Biochemist: The target is an HTH luxR-type domain-containing protein from Bacillota: MDGGFDRKKKLLEELSARELDVLKLIARGFSNDQIARTLFISPHTVKNHVSNIYRKMGMDDRTQVAITALRLGLVPLEKINGDG

The starting design is a 94-residue minibinder: SYSEIIEKLRELIEILDDGEDEKFEKLSKRPSGLVRYVVNIVTNSAKDFLDALEDEEEEEEEDEEEKERIFYQILKERFRMFINVFEEELEEEQ

The predicted pose of the binder on its target:
């Protein structure tokens, strides 16, 4: 049963554009400092985005968020493997 | 292959189970590809958890050994989460 899949897909619609950018980098394995450098924002701002992502997705764990993003197809595994 | 990745993740869990923290620290920095990706994610999860604990805490003088134990326990649990993901992928390929 994939009712949780549909619900989590709807939750992605509640994310801001910046939060979605951050979520994709989380799913690629980036730390908050790496995300900050990539998006040209402060690590404190990244931490706030991560907290908002956790709240909106109903999660409190970076691994759970990353796995969910992979299963929803936001970041393909092949892109992670060939990260460049 | 996913089989090789699962085997390497199980190896890291065994090292942590044996309490070989220094060996884990060295070996967790060597992998590349998908294994390195998993190590990065689970390490960041454990750091996030401890950071959240410290932000809420009244225990400024908490036991460093306890925090280290919690950190490695989180790593093991999260490695198992990814093993399950890759095992599901293997089953779909058959």
């Amino acid at each position: 049963m994939d009712g949780g899949f549909d619900r989590k897909k709807k939750l992605l619609e509640e994310l801001s554009a910046r939060e979605l950018d951050v979520l994709k980098l989380i799913a690629r394995g980036f730390s908050n400092d790496q995300i900050a450098r990539t998006l040209f924002i402060s690590p404190h701002t990244v931490k706030n985005h991560v907290s908002n992502i956790y709240r909106k997705m109903g999660m409190d764990d970076r691994t759970q968020v990353a796995i969910t993003a992979l299963r929803l197809g936001l970041v393909p595994l092949e892109k992670i493997n060939g990260d460049g | 292959s996913y089989s090789e990745i699962i085997e390497k993740l199980r190896e890291l869990i065994e090292i942590l189970d044996d309490g070989e923290d220094e060996k884990f620290e060295k070996l967790s920095k060597r992998p590349s590809g998908l294994v390195r990706y998993v190590v990065n994610i689970v390490t960041n999860s454990a750091k996030d958890f401890l950071d959240a604990l410290e932000d809420e805490e009244e225990e400024e003088e908490e036991d460093e050994e306890e925090k280290e134990r919690i950190f490695y326990q989180i790593l093991k649990e999260r490695f198992r989460m990814f093993i399950n993901v890759f095992e599901e992928e293997l089953e779909e390929e058959q």

Where do they meet?

Structural biologist: The binder's third and fourth helices cover a largely nonpolar target patch around Thr63, Ala66, Ile67 and Leu70, bordered by the charged Lys47, Asp61, Arg62 and Arg71. All structures and effects on binding here are computed, not measured. Each mutant is compared with the reference, the best design so far.

Biochemist: Binder Tyr37 hydrogen-bonds to the backbone of target Ala27 and rests against Ala27, Arg28, Gly29, Leu70 and Ile80. What does Y37I do?

Structural biologist: It ranks about level, so the reference stays. Isoleucine reaches only target Arg28 and Ile80. Binder Asp48 loses its hydrogen bond to target Tyr54, while binder Asn44 gains one to the backbone of target Gly29. Gains and losses may cancel.

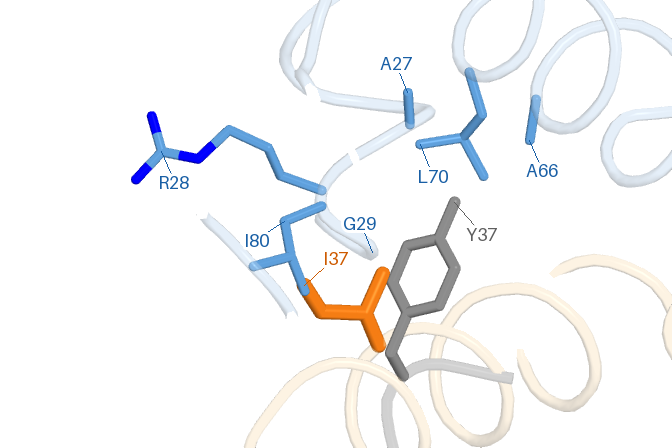
Y37I near target Ala27, Arg28 and Ile80, with the old side chain gray, the new one orange and target residues blue. Here and below, any dashes link polar atoms that lie close in one sampled model; the discussion ignores those that don't recur across predictions.

Biochemist: What about Y2F/F82T/E88R? Tyr2 grazes target Leu77, Phe82 lies against target Thr63 and Ile67, and Glu88 forms a salt bridge with target Arg71.

Structural biologist: It is predicted to diminish binding sharply, with no reliable docked arrangement. Threonine would cover less of the nonpolar patch, and arginine would face another positive charge, but their effects can't be separated.

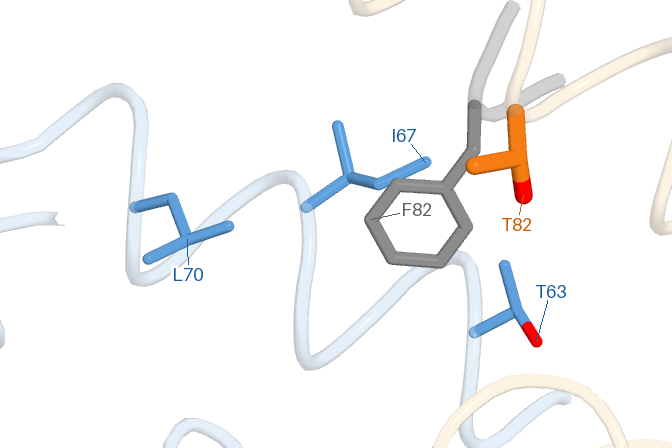
F82T overlaid on the reference pose, beside target Thr63, Ile67 and Leu70.

Biochemist: And Y2F/D48N/R78M? Besides Tyr2, that changes Asp48, which bonds to target Tyr54 and Arg62, and Arg78, which pairs with target Asp61 and touches Thr63.

Structural biologist: The mutant ranks far lower, and its placement is uncertain. Neutral side chains can't make either salt bridge, which plausibly costs the binder its electrostatic fit.

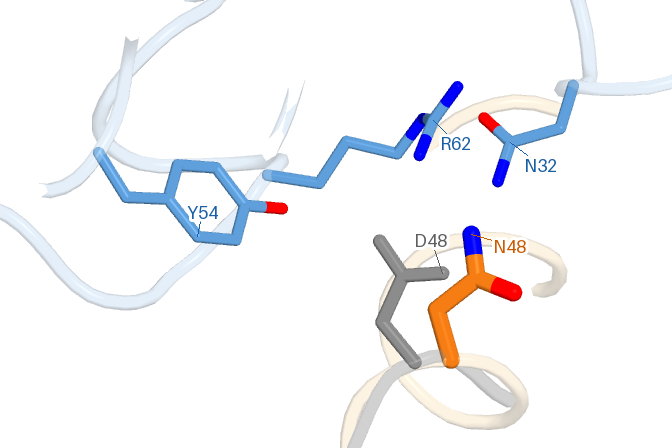
D48N overlaid on the reference pose, near target Tyr54 and Arg62.

Biochemist: In Y2F/V42P/V85I, Tyr2 changes alongside Val42, which only brushes target Thr63, and Val85, which sits on target Ile67. How does it fare?

Structural biologist: It underperforms badly in silico, giving no dependable complex. Proline lacks the amide hydrogen that a helix needs, so it could distort the third helix, though the other substitutions may contribute.

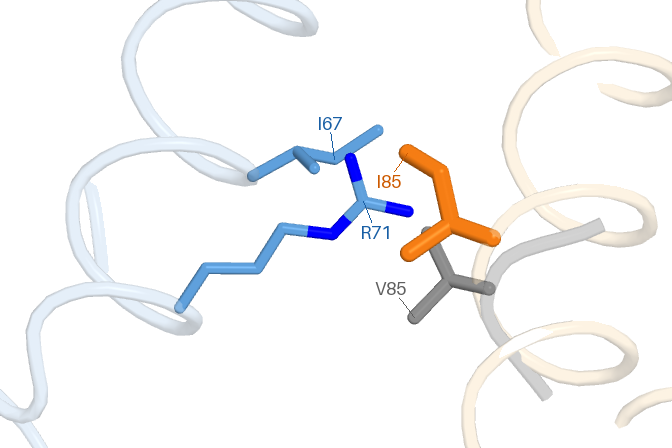
V85I overlaid on the reference pose, near target Ile67 and Arg71.

Biochemist: R78L/M81L replaces the partner of target Asp61 and a methionine lying across target Thr63, Gln64 and Ile67. What happens?

Structural biologist: The modelled interface deteriorates so much that no position for the binder is credible. Leucine can't pair with Asp61, and its branched shape may fit less readily than flexible methionine.

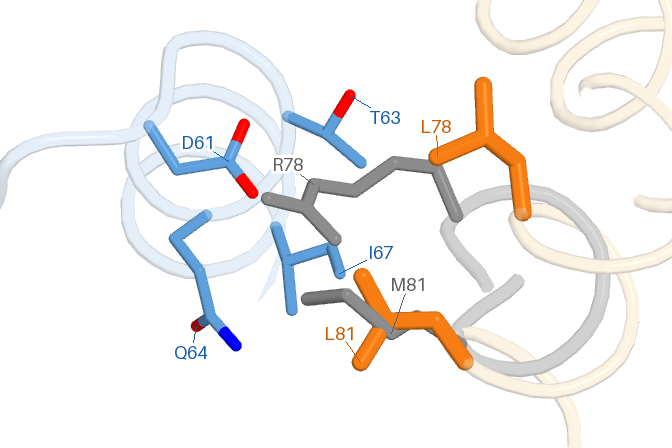
R78L/M81L with target Asp61, Thr63, Gln64 and Ile67.

Biochemist: What of Y37W/I41K/F82R? Tyr37 sits by target Ala27, Ile41 touches target Gly29, Thr63 and Ala66, and Phe82 covers target Thr63 and Ile67.

Structural biologist: That is expected to hurt greatly, and the docking becomes unreliable. Burying lysine and arginine against a largely nonpolar surface is a likely cost, and tryptophan adds bulk.

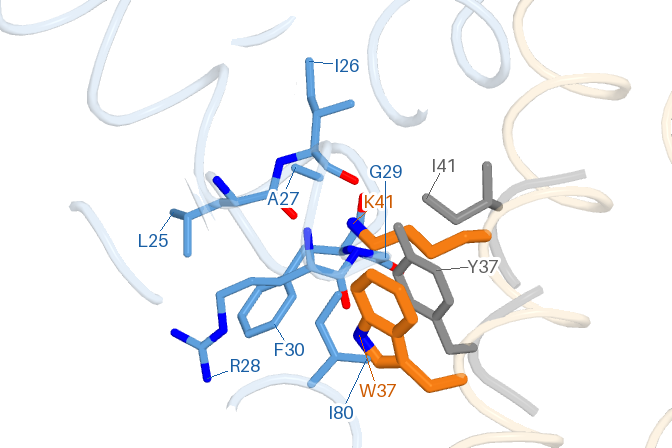
Y37W/I41K overlaid on the reference pose, near target Ala27, Arg28 and Gly29.

Biochemist: How about L34I/D48P/E88Q? The Leu34 backbone hydrogen-bonds to target Asn81, while Asp48 and Glu88 pair with target Arg62 and Arg71.

Structural biologist: It ranks much lower, without a trustworthy binding geometry. Both acids are gone and a proline enters the third helix, so several causes are possible.

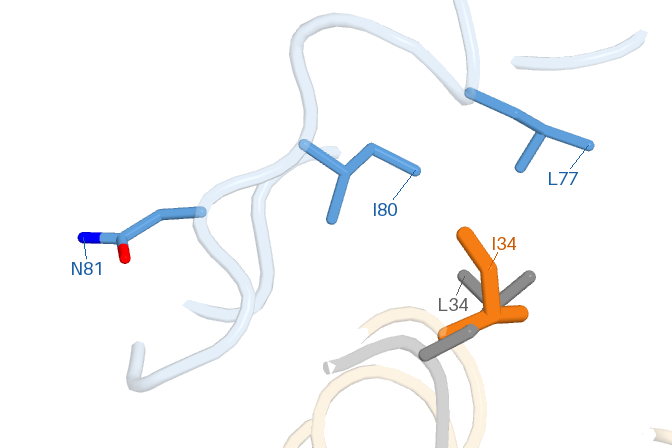
L34I beside target Leu77, Ile80 and Asn81.

Biochemist: Ser45 hydrogen-bonds to target Asp61 and Thr63, and Val85 meets target Ile67. What does S45V/V85I give?

Structural biologist: Predicted binding falls steeply, and no convincing complex emerges. Valine can't replace serine's hydrogen bonds and may leave polar target groups unpartnered, although V85I could share the blame.

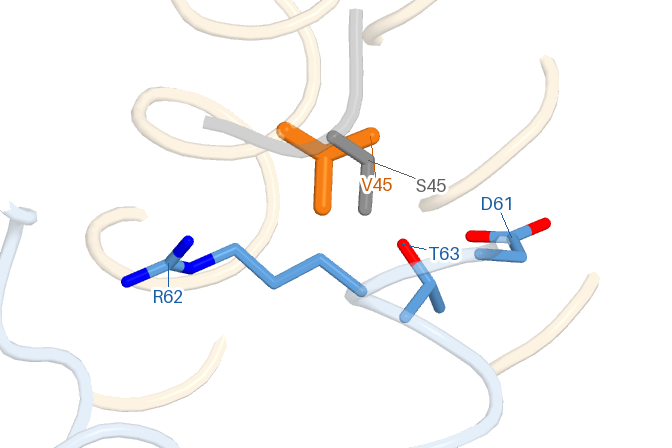
S45V next to target Asp61, Arg62 and Thr63.

Biochemist: And S45Y alone, at that same hydrogen-bonding serine?

Structural biologist: It underperforms severely in silico and can't be placed with confidence. Tyrosine keeps a hydroxyl, but on a long, rigid ring that probably doesn't fit this close to the target backbone.

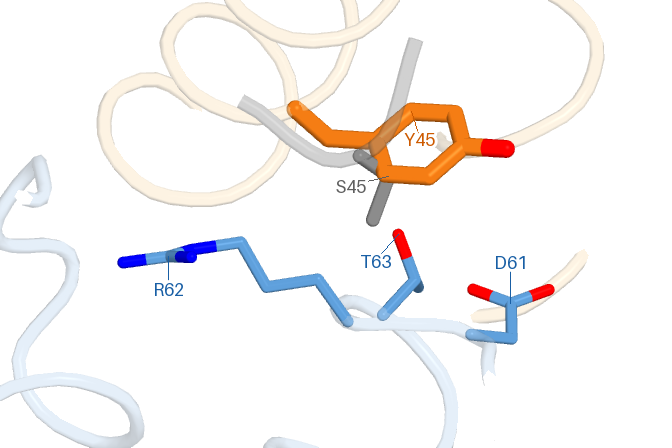
S45Y next to target Asp61, Arg62 and Thr63.

Biochemist: M81Y changes the methionine on target Thr63, Gln64 and Ile67. What is the result?

Structural biologist: The modelled interface plainly deteriorates. Tyrosine touches the same residues, but binder Leu34 loses its hydrogen bond to target Asn81, and binder Ser45 loses one to target Thr63. The ring may nudge the binder out of position.

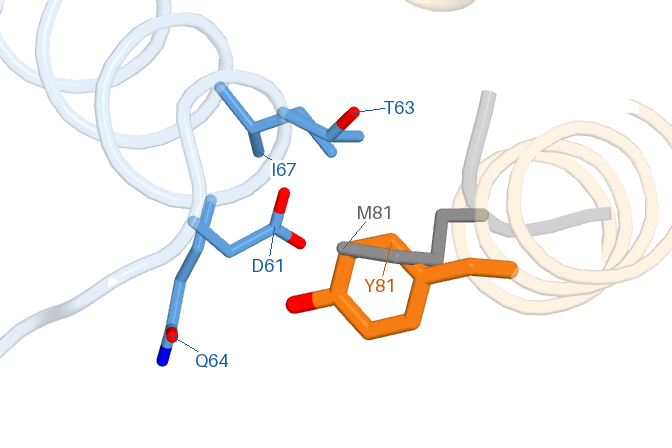
M81Y against target Thr63, Gln64 and Ile67.

Biochemist: What about R78Q/F82Y, at the arginine paired with target Asp61 and the phenylalanine on target Thr63 and Ile67?

Structural biologist: It ranks lower. Tyr82 keeps the ring's contacts and Gln78 hydrogen-bonds to target Thr63, but the salt bridge disappears, as do hydrogen bonds from binder Ser45 to target Asp61 and Thr63. That thinner polar network may explain it.

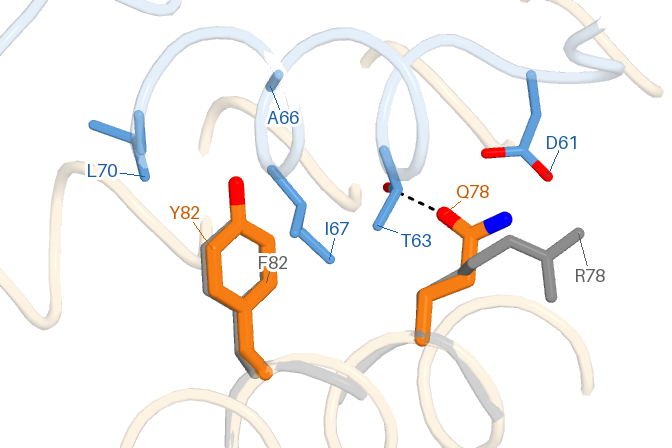
R78Q/F82Y around target Asp61, Thr63 and Ile67.

Biochemist: Y37I/D48E combines the earlier substitution by target Ala27 with a change to the acid that meets target Tyr54 and Arg62. How does it compare?

Structural biologist: It outperforms the start in silico and becomes the reference. Ile37 touches just target Arg28. Glu48 keeps the hydrogen bond and salt bridge and also leans against Tyr54. Y37I alone made little difference and lost that hydrogen bond, so glutamate's extra reach probably supplies the gain, at least alongside Ile37.

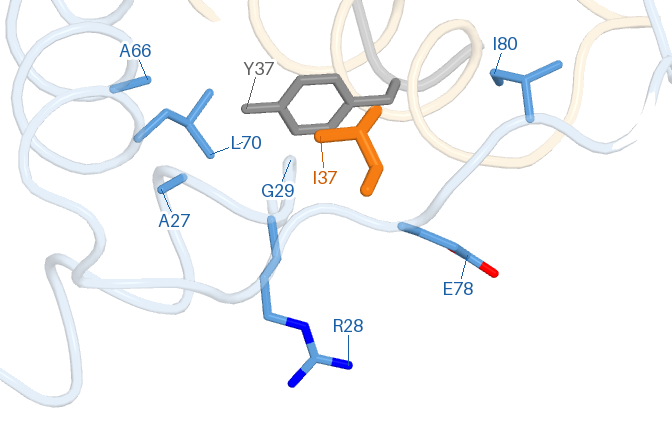
Y37I near target Ala27, Arg28 and Ile80.

Biochemist: In that reference, binder Arg30 has no consistent target contact and Glu89 pairs with target Arg71. What does R30M/E89D do?

Structural biologist: It is predicted to diminish binding. Met30 stays clear of the target and Asp89 keeps the salt bridge, so the contacts don't explain the decline.

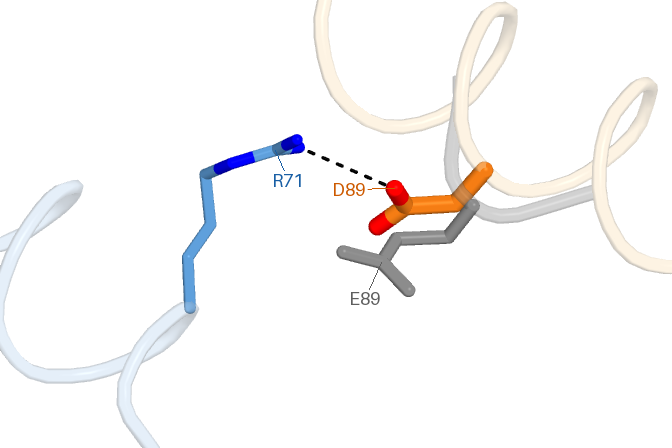
E89D beside target Arg71.

Biochemist: What about S45D, where serine still hydrogen-bonds to target Asp61 and Thr63?

Structural biologist: The modelled interface improves, and this mutant is the new reference. Asp45 hydrogen-bonds to the backbone of target Arg62 and Thr63 and to the Thr63 side chain, and nestles against Arg62. A compact carboxylate suits backbone amides in a way valine and tyrosine can't, apparently outweighing the like charge of nearby target Asp61.

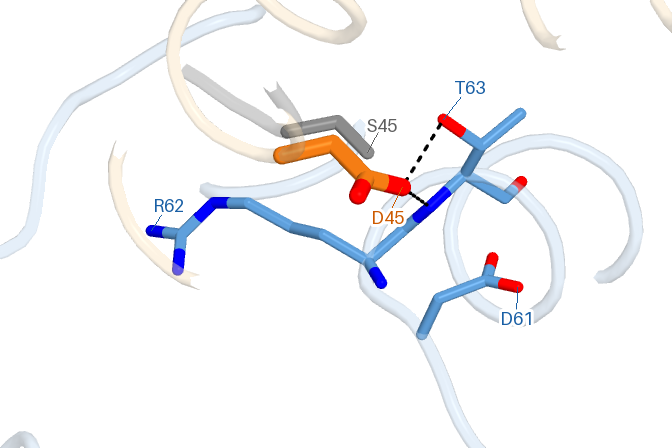
S45D among target Asp61, Arg62 and Thr63.

Biochemist: And D55E/I83V/E89M? Binder Asp55 initially paired with target Lys47, but now neither it nor binder Ile83 holds a contact, and Glu89 only skims target Arg71.

Structural biologist: The set is predicted to boost binding and is carried forward. Glu55 forms a salt bridge with Lys47, Met89 lies along Arg71, and binder Glu92 now pairs with that arginine too. Val83 stays off the interface. Longer reach and added packing are plausible reasons, but no substitution is isolated.

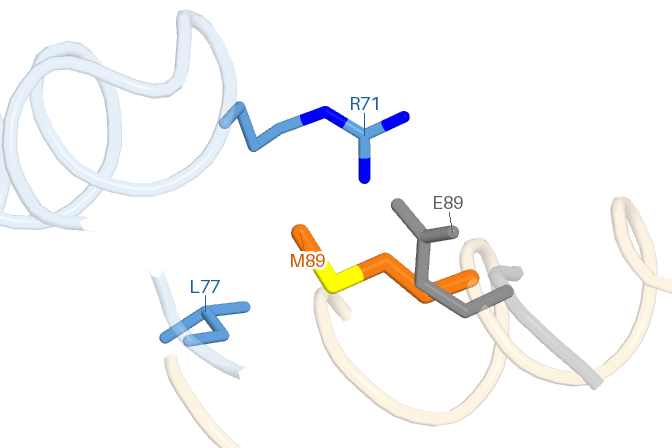
E89M near target Arg71 and Leu77.

Biochemist: Ile41 now contacts target Ala27 and Ala66. What happens with I41V?

Structural biologist: Predicted binding is essentially unchanged, and the reference keeps isoleucine. Valine holds on to Ala66 but not Ala27, suggesting that a slightly smaller side chain with the same branching is enough.

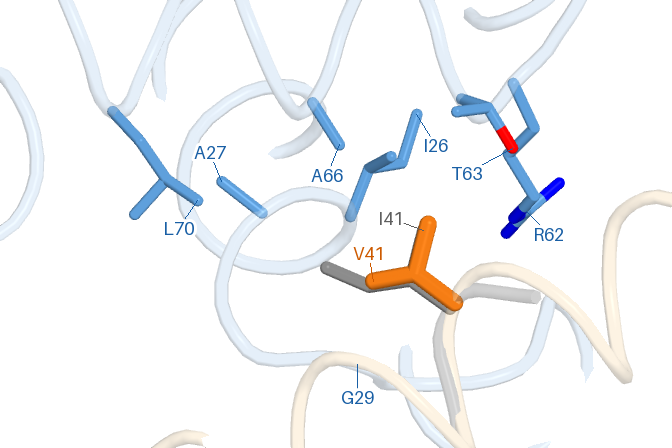
I41V near target Ala27, Thr63 and Ala66.

Biochemist: I41L/F82Y changes that isoleucine along with Phe82, now against target Thr63, Ile67 and Leu70. How does it rank?

Structural biologist: Far lower, with no well-defined complex. Leucine branches farther from the backbone than isoleucine or valine and may crowd the target, while tyrosine brings a hydroxyl to a nonpolar patch. An earlier mutant with F82Y still docked, which casts suspicion on leucine without settling it.

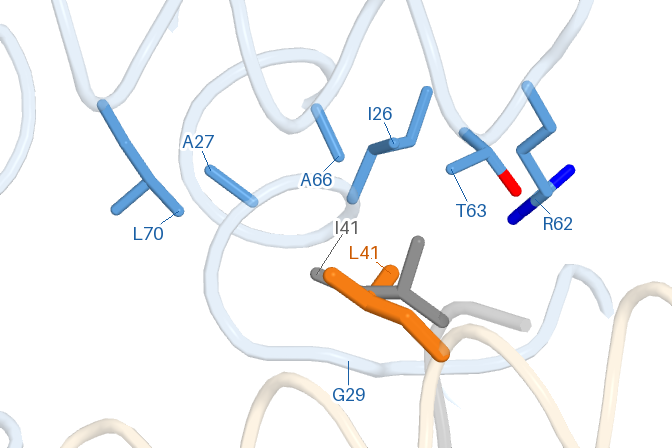
I41L near target Ala27, Thr63 and Ala66.

Biochemist: What about E22K/T43I/E68L, at binder positions with no regular target contact?

Structural biologist: It performs about the same in silico and isn't kept. The new side chains don't engage the target either, which probably explains the tolerance.

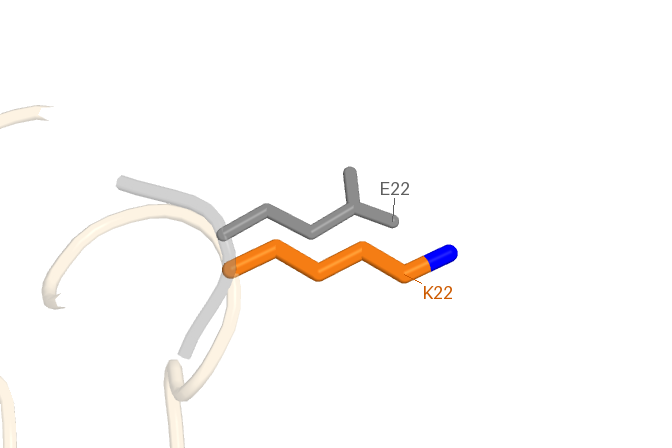
E22K, with no target residue close enough to draw.

Biochemist: Arg78 still pairs with target Asp61 and touches Thr63, and Glu92 pairs with target Arg71. What does R78L/E92Q do?

Structural biologist: It is expected to hurt considerably. Leu78 touches only Thr63, Gln92 has no lasting contact, and binder Asp45 loses its hydrogen bond to the backbone of target Arg62. Losing both salt bridges is the likely cause.

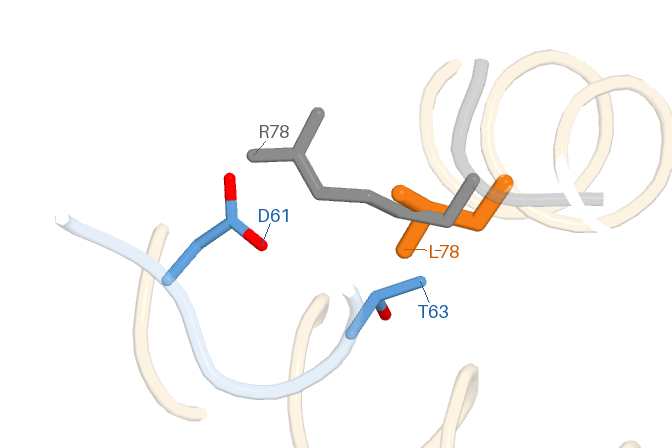
R78L beside target Asp61 and Thr63.

Biochemist: Which design is best overall?

Structural biologist: The one carrying Y37I/S45D/D48E/D55E/I83V/E89M, which ranks far higher than the start and has a confidently predicted interface: SYSEIIEKLRELIEILDDGEDEKFEKLSKRPSGLVRIVVNIVTNDAKEFLDALEEEEEEEEEDEEEKERIFYQILKERFRMFVNVFEEMLEEEQ

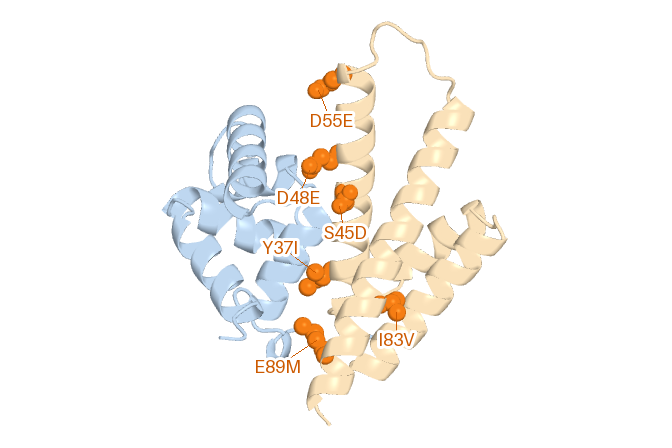
The final complex, with the target pale blue, the binder pale orange and side chains that differ from the start as orange spheres.

Biochemist: So what does this target want from a binder?

Structural biologist: The predictions favor a nonpolar center ringed by complementary charges. Binder Ile41, Met81, Phe82 and Val85 cover target Ala66, Thr63, Ile67 and Leu70. Position 41 accepts isoleucine or valine, and position 37 doesn't need an aromatic ring. Position 45 does best with aspartate, short and able to accept hydrogen bonds from the backbone of target Arg62 and Thr63.

Around the rim, the favored design has Glu48 reaching target Tyr54 and Arg62, Glu55 meeting target Lys47, and Glu88, Met89 and Glu92 surrounding target Arg71. Arg78 answers target Asp61, and every mutant lacking it ranks lower, though always with other substitutions present.

The clearest things to avoid are tyrosine at 45 or 81. Less certainly, since they appear only in combinations, the predictions disfavor valine at 45, leucine at 41, prolines in the third helix, charges in the nonpolar center, and neutralizing or reversing the rim's salt bridges.